Biochemist: How does a binder cover an exposed tryptophan when the helices around it are studded with charges of both signs? That is the problem posed by this OmpR/PhoB-type domain-containing protein from Micromonosporaceae.

The target sequence is: MAQDELSILLLGPVRACRGDTLLYLGTPRQREVLAVLAMRSGMVMSVAQIVEAIWVGRRPDSVENMVHTYIGRLRRALEPPGHRPALARVLRSTRPGYTLDIPADAVDTIRFEQDVRGARAARSQADLPRSLYLFQRGLTRWSGRALHEATGPLAEAERIRLAELRQDVLEEMTGVRLLLGDIENVVAELRWMLAEHPMRERLWELLLIALGQTSRRAEALTAFQDARTTLADRLGVEPGHRLQDLHRRLLRSEPVTVWPWWERRVPV

The starting nanobody is: QLQLVESGGGLVQAGGSLRLSCTASGSTYNMGWFRQGPGKEREFVAVISRDGSFTYYVDSVKGRFTISRDNAKNTLYLQMNSLKSEDTAVYYCVASLGGLYGERYWGKGTRVTVSS

The predicted pose of the binder on its target:
């Protein structure tokens, strides 16, 4: 049974596995139909709902028949050999449409979100090693840009949501690493991440904290000026209140530590 | 698998200059340099964004080192001026393919020795 378990992978190219075996899912549109059903796992999706999730604006006259064809092909990939269509147990016909009837945690996005919730819960209980482990496990589920090749409006909205959640996880995990005393590695990683996301103030805040905690106060003060220059050059703005507060504390030789922004995030 | 090949290391007098190069076997996102001095842990030196619009340096090399890249040649450079004995290290080229956490590829390194 474990080797026959179906998993649906959305945190990258859309894929499906039975145990360790990668299943052939066909064309990008066929894979996108599966993705839509997986994002609504266990719920009935009418043909019209599937069409609206995938096609923006103009639609082929035959689009509803195309959906039925894609479902048939997906059943060949997902159901055990020899299954009759009326007896399909994974991809069921459920008036007025279809249901992907699999455990919710067979979809990797659900497993990722479970890891994030578990990591946040462990952090709230001060079990920082457990929190770090769960954040890391969640991130290892990613194999690229979420819902890669899916172009429909539902996939695009989900991609945006998942990308923001992933970025939050990276920042929260970095905070946990600082609390665990992994400061030198965090500094190197933050500098690397800032090349990709130089306008994310949270990364600058974490860098100032990491440098301030290692007797590198002069470097922290320089990093604040780098943040100020970067924000001014790219956005025409001054650093926000949290960066300014960290700067003030560093100037006054006051302790700096990871602020619990992940627990009671201040609206920007 | 992405391959990174460094070149340009060698022996140089204090105050001198060297230019390191790193050629990647394919397109990359961030590229950068790390170094490891004798008996020390590996440390960050510099990073450059995919389009070259953002660079960041460790404070000890600011003003002396310049990172750049040529995406048409898949090549990263580090111009090192006003070299000091503390710059003696094995320099490693590093690249990522998509900015994913922990997804970095490393070259084998090139040795730079600065004599007084």
């Amino acid at each position: 049974m474990a080797q026959d378990e179906l998993s649906i992978l959305l945190l990258g190219p859309v894929r499906a596995c039975r145990g360790d075996t990668l299943l052939y899912l066909g064309t990008p549109r066929q894979r996108e139909v599966l993705a839509v059903l997986a994002m609504r796992s266990g719920m009935v999706m009418s043909v019209a709902q599937i069409v609206e999730a995938i096609w923006v604006g103009r639609r082929p006259d035959s689009v509803e028949n195309m959906v039925h064809t894609y479902i048939g092909r997906l059943r060949r990939a997902l159901e055990p050999p020899g299954h009759r269509p009326a007896l399909a147990r994974v991809l069921r016909s459920t008036r007025p449409g279809y249901t992907l009837d699999i455990p919710a945690d067979a979809v990797d996005t659900i497993r990722f979100e479970q890891d994030v919730r578990g990591a946040r819960a462990a952090r709230s209980q001060a079990d920082l090693p457990r929190s770090l482990y769960l954040f890391q496990r969640g991130l290892t589920r990613w194999s690229g840009r979420a819902l890669h090749e899916a172009t429909g409006p539902l996939a695009e909205a989900e991609r945006i949501r998942l990308a923001e959640l992933r970025q939050d996880v990276l920042e929260e995990m970095t905070g946990v690493r600082l609390l665990l005393g992994d400061i030198e590695n965090v500094v190197a990683e933050l500098r690397w991440m800032l090349a990709e996301h130089p306008m994310r103030e949270r990364l600058w805040e974490l860098l100032l904290i990491a440098l301030g905690q290692t007797s590198r106060r002069a470097e922290a003060l320089t990093a604040f000026q780098d943040a100020r220059t970067t924000l001014a050059d790219r956005l025409g703005v001054e650093p926000g209140h949290r960066l300014q507060d960290l700067h003030r504390r560093l100037l006054r030789s006051e302790p700096v530590t990871v602020w619990p922004w992940w627990e009671r995030r201040v609206p920007v | 698998q992405l391959q990174l090949v460094e070149s340009g290391g060698g022996l140089v007098q204090a105050g001198g200059s060297l230019r390191l190069s790193c050629t990647a076997s394919g397109s990359t996102y961030n590229m950068g340099w790390f170094r490891q001095g004798p008996g020390k842990e590996r440390e960050f030196v510099a990073v450059i964004s995919r389009d070259g619009s953002f660079t960041y340096y460790v404070d000890s090399v600011k003003g002396r080192f310049t990172i750049s890249r040529d995406n048409a040649k898949n090549t990263l450079y580090l111009q090192m001026n006003s070299l000091k004995s503390e710059d003696t290290a094995v320099y490693y080229c590093v690249a990522s393919l998509g900015g994913l956490y922990g997804e970095r590829y490393w070259g084998k390194g090139t040795r730079v020795t600065v004599s007084s």

Structural biologist: All structures and binding outcomes here are computed predictions, with no assay behind them. Numbering runs sequentially along each chain and follows no antibody scheme. Each mutant is made from, and compared with, the incumbent, meaning the best design so far.

Biochemist: What comes of changing the binder's Y to D at position 56 and G to T at 102?

Structural biologist: Y56 lies against target R191, W204, L207 and D226, while G102 has no steady partner. The predicted effect is positive, and both changes are kept. D56 forms a salt bridge with R191, and T102 meets target R166. Charge pairing may suit this spot better than an aromatic ring, though either change could be responsible.

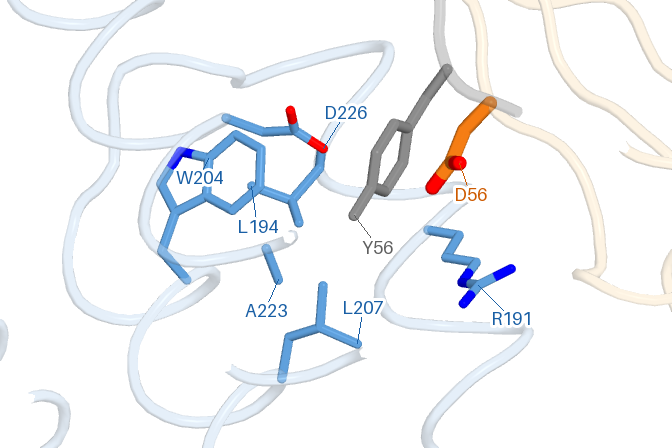
Y to D at position 56, with the old side chain gray, the new one orange, and target residues including R191, W204 and D226 blue. Throughout, dashed lines are the polar contacts of just the one model drawn; the discussion ignores those that don't recur across predictions.

Biochemist: And N to P at position 30, with S to R at 96?

Structural biologist: N30 hydrogen-bonds to the backbone of target W192 and rests on W192 and A195; S96 grazes W192. This mutant underperforms badly in silico. P30 touches target W192 and E196, and R96 pairs with E189. Proline cannot donate the lost hydrogen bond, and arginine may crowd the tryptophan.

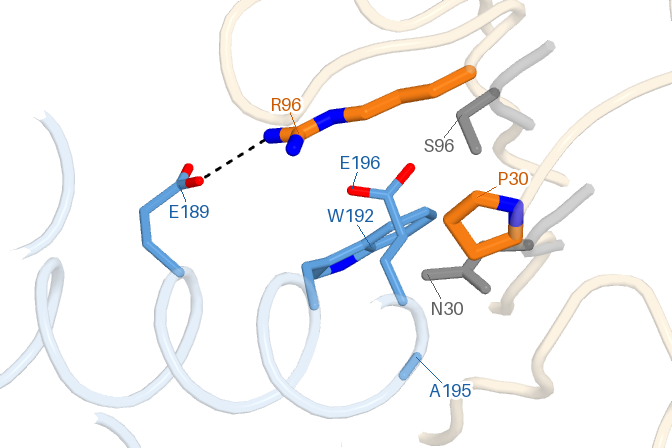
N to P at position 30 and S to R at 96, beside target E189, W192 and E196.

Biochemist: What about D back to Y at position 56, with Y to D at 101?

Structural biologist: D56 pairs with target R191, and Y101 brushes R166. The changes are predicted to diminish binding. Y56 touches R191 without a salt bridge, D101 just reaches target R145, and binder F54 loses target W204. Giving up the charge pair is one plausible cause.

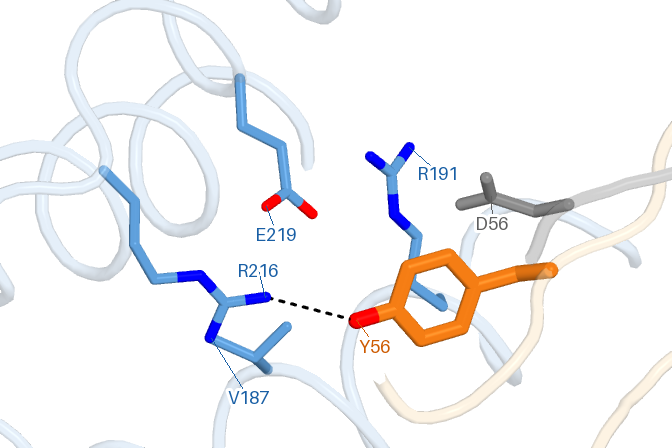
D to Y at position 56, near target R191 and E219.

Biochemist: Suppose we take M to I at position 31, V to I at 94 and Y to L at 101?

Structural biologist: V94 sits against target W192, which M31 only skims, and Y101 brushes R166. The predicted effect is negative. Both isoleucines keep the old contacts, while L101 has no steady partner. Such small differences leave the result unexplained.

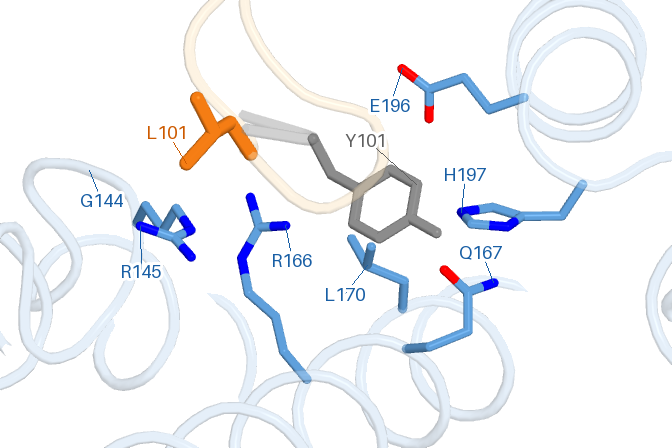
Y to L at position 101, with target R145, R166 and L170.

Biochemist: How about F to Y at position 54, V to M at 94 and Y to N at 101?

Structural biologist: F54 nestles among target L194, A195, P198 and W204; V94 meets W192, and Y101 grazes R166. The mutant underperforms in silico. Y54 and M94 retain those partners, and N101 lightly touches target E196. Methionine may fit the tryptophan less well, but the contacts single out no cause.

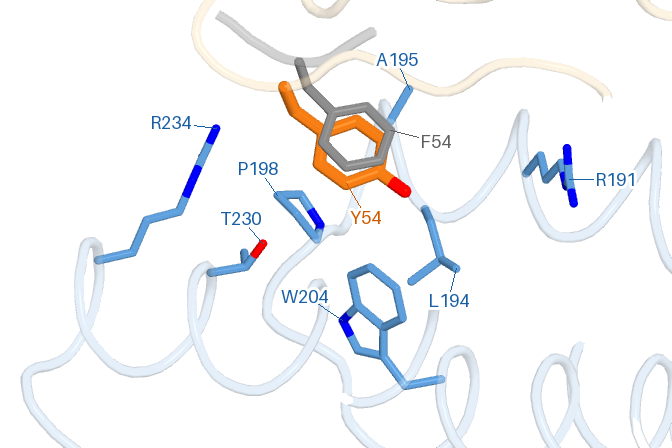
F to Y at position 54, among target L194, A195, P198 and W204.

Biochemist: And F to Y at position 54 with L to R at 100 and R to K at 104?

Structural biologist: F54 occupies that same hydrophobic patch, L100 touches target G144, and R104 pairs with E189 while leaning on W192. This combination is predicted to boost binding and becomes the incumbent. Y54 and K104 preserve the old contacts, and R100 skims target S143, so the source of the gain is unclear.

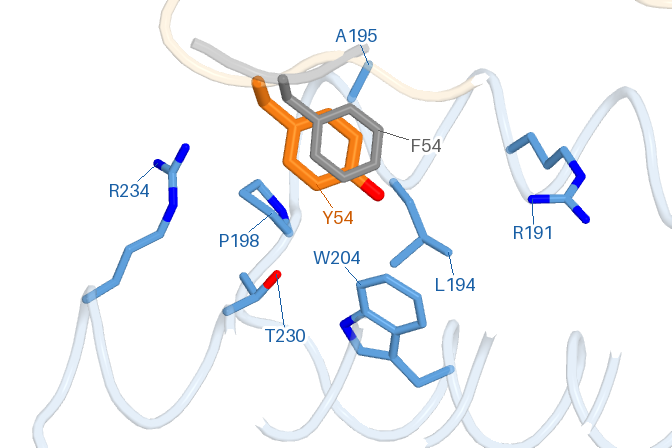
F to Y at position 54, with target L194, P198, W204 and R234.

Biochemist: What happens with N to P at position 30 and Y to F at 101?

Structural biologist: N30 still hydrogen-bonds to target W192, and Y101 now rests on R166. Here the predicted effect is negative. P30 touches target W192, A195 and E196, F101 meets R145, and binder S96 gains a hydrogen bond to W192. Both proline mutants lose, suggesting that the N30 bond matters, though neither isolates it.

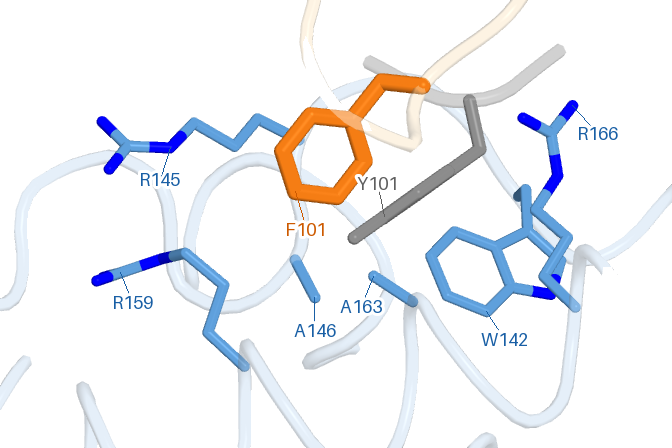
Y to F at position 101, near target R145 and R166, with the old binder laid onto the new pose.

Biochemist: And S to Q at position 53, with S to V at 96?

Structural biologist: S53 hydrogen-bonds to target R234 through both backbone and side chain, and S96 lies against W192. The pair is predicted to diminish binding sharply. No reliable bound arrangement emerges, so I can only infer that one or both serines suit their sites by being small and polar.

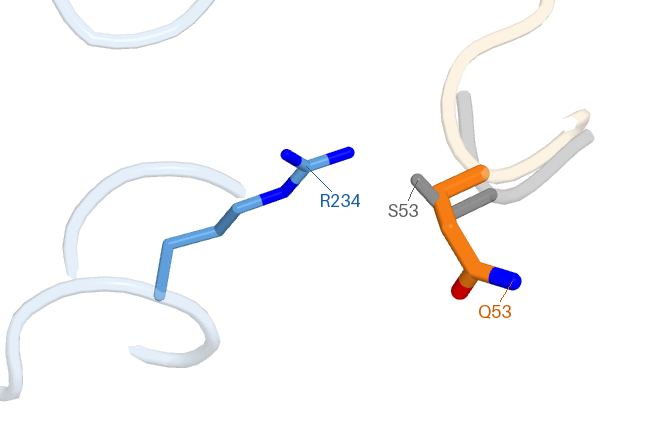
S to Q at position 53, beside target R234.

Biochemist: What of V to K at position 47 and A to F at 95?

Structural biologist: V47 covers target W192 and A195, while the binder's own A95 grazes W192. The predicted effect is strongly negative, and the binder cannot be placed with confidence. A charge on that nonpolar surface could be costly, as could the bulk of phenylalanine.

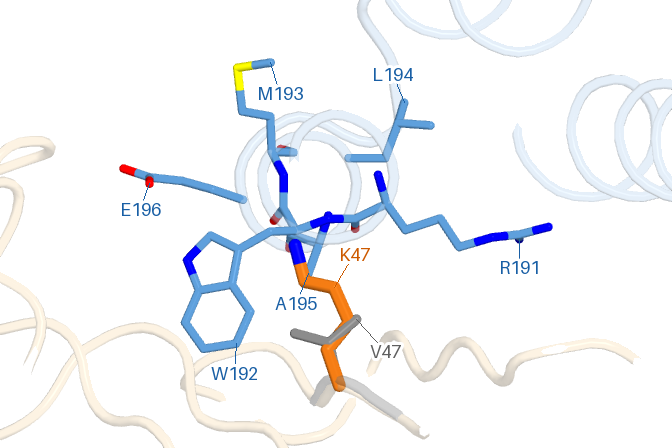
V to K at position 47, near target W192 and A195, with the mutant laid onto the incumbent's pose.

Biochemist: How do M to S at position 31, V to R at 47 and S to L at 96 fare?

Structural biologist: The old residues all border target W192, M31 only faintly, and V47 also meets A195. The mutant underperforms severely in silico, with no trustworthy pose. Charge at 47 is again a suspect, but the other changes may also distort the tryptophan's surroundings.

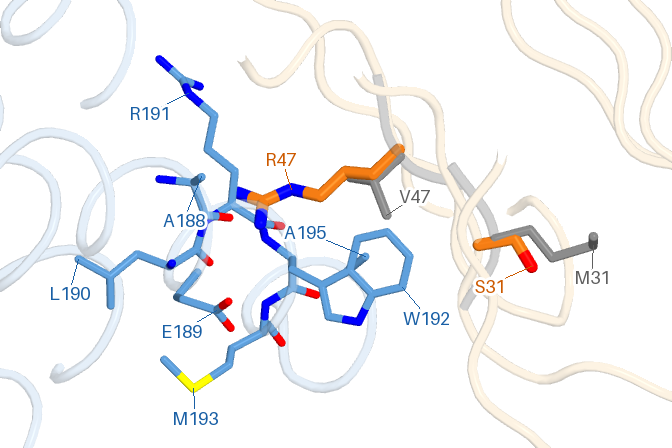
V to R at position 47 and M to S at 31, near target W192 and A195, with the mutant laid onto the incumbent's pose.

Biochemist: And G to A at position 32, S to I at 49 and G to T at 99?

Structural biologist: Their contacts with the target are light: G32 with W192, S49 with A195, and G99 with G144 and R145. The changes are predicted to diminish binding greatly, leaving the geometry uncertain. Each adds bulk, so crowding or lost glycine flexibility may be responsible.

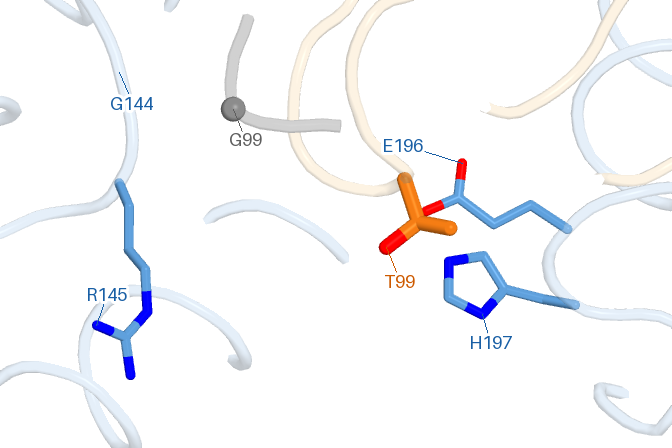
G to T at position 99, near target G144, R145 and E196, with the mutant laid onto the incumbent's pose.

Biochemist: What about D to Y at position 56 with Y to Q at 101?

Structural biologist: D56 pairs with target R191, although the like-charged D226 is close, and Y101 rests on R166. The predicted effect is markedly negative. Y56 hydrogen-bonds to R191, Q101 brushes target G144 and R166, and binder D59 loses target E219. A neutral hydrogen bond may be a poor substitute for the salt bridge.

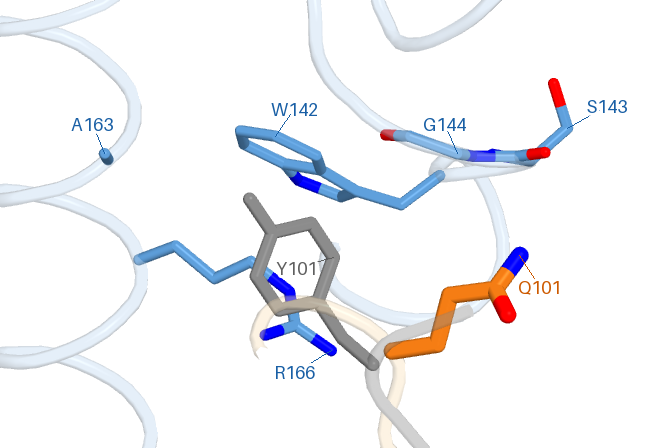
Y to Q at position 101, with target G144, A163 and R166.

Biochemist: And R to Q at position 100 with Y to R at 101?

Structural biologist: R100 skims target S143, and Y101 lies against R166. This mutant outperforms the incumbent in silico and replaces it. Q100 settles against target R145, while R101 just reaches G144. Neutral glutamine may sit more comfortably beside that arginine, but the two changes cannot be separated.

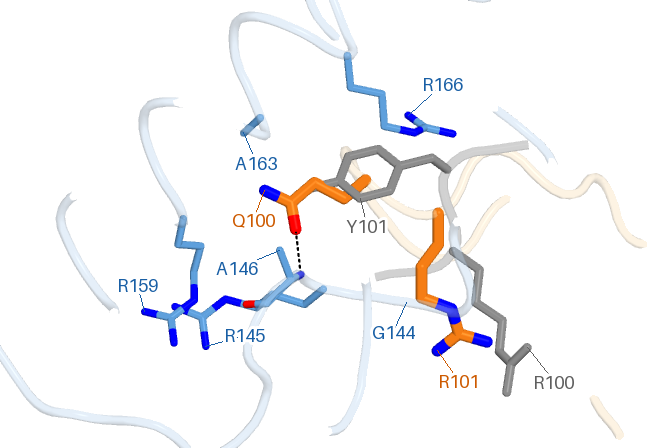
R to Q at position 100 and Y to R at 101, near target G144, R145 and R166, with the old binder laid onto the new pose.

Biochemist: What follows from S to E at position 49 and D to F at 56?

Structural biologist: S49 grazes target A195, and D56 still pairs with R191 near D226. The mutant underperforms by a wide margin in silico. E49 stays in light contact, and F56 lies against target R191, L194 and W204. Binder Y54 loses W204, and S53 loses its bonds to target R234. The new ring may displace its neighbors as well as removing the salt bridge.

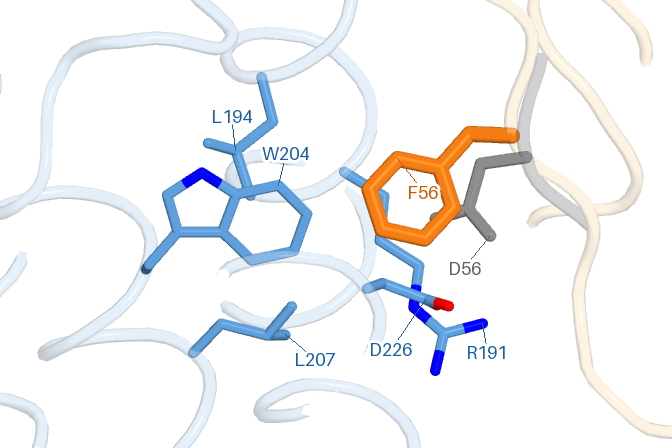
D to F at position 56, among target R191, L194, W204 and D226.

Biochemist: And M to L at position 31 with S to N at 96?

Structural biologist: M31 skims target W192, and S96 rests on it. The predicted effect is about neutral, so the incumbent stays. Both contacts persist, and N96 gains a hydrogen bond to target E196 while the backbone of binder G99 loses its own, perhaps an even trade.

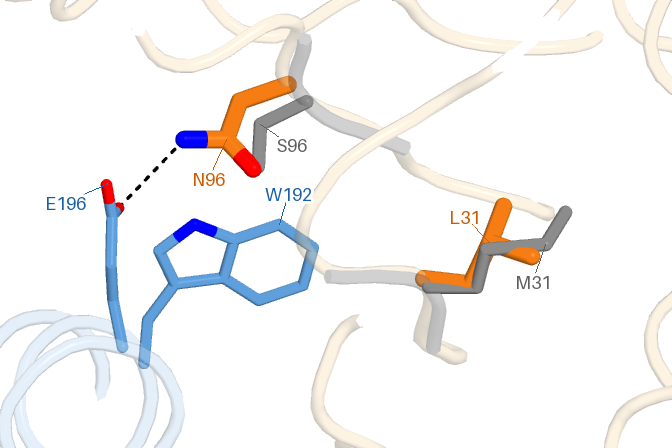
S to N at position 96 and M to L at 31, beside target W192 and E196.

Biochemist: Which design ranks highest overall?

Structural biologist: The one carrying Y54, D56, Q100, R101, T102 and K104. It far outperforms the start in silico, and its interface is predicted with confidence.

Its sequence is: QLQLVESGGGLVQAGGSLRLSCTASGSTYNMGWFRQGPGKEREFVAVISRDGSYTDYVDSVKGRFTISRDNAKNTLYLQMNSLKSEDTAVYYCVASLGGQRTEKYWGKGTRVTVSS

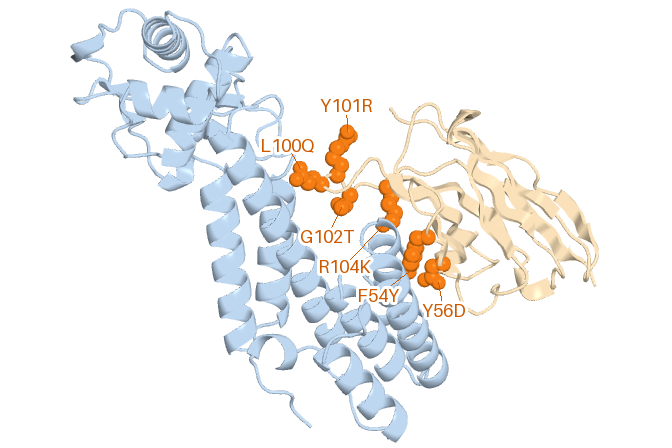
The whole final complex, with the target pale blue, the binder pale orange, and side chains that differ from the start as orange spheres.

Biochemist: So what does this target want from a binder?

Structural biologist: The predictions favor surrounding target W192 with the binder's hydrophobic F34, V47 and V94, a hydrogen bond donor such as N30, and a compact polar residue, serine or asparagine, at 96. They favor aromatic rings at 44, against target A188 and R191, and at 54, against the patch around L194 and W204.

Around that core, they favor polar matches: binder D56 with target R191, K104 with E189, K62 with D226, and S53 with R234. The preferences of binder positions 100 to 102 are less clear.

Because the changes come in groups, each warning is tentative. Still, the predictions favor avoiding proline at 30, positive charge at 47, an aromatic ring at 56, bulky or hydrophobic residues at 96, and larger side chains at 49 and 94.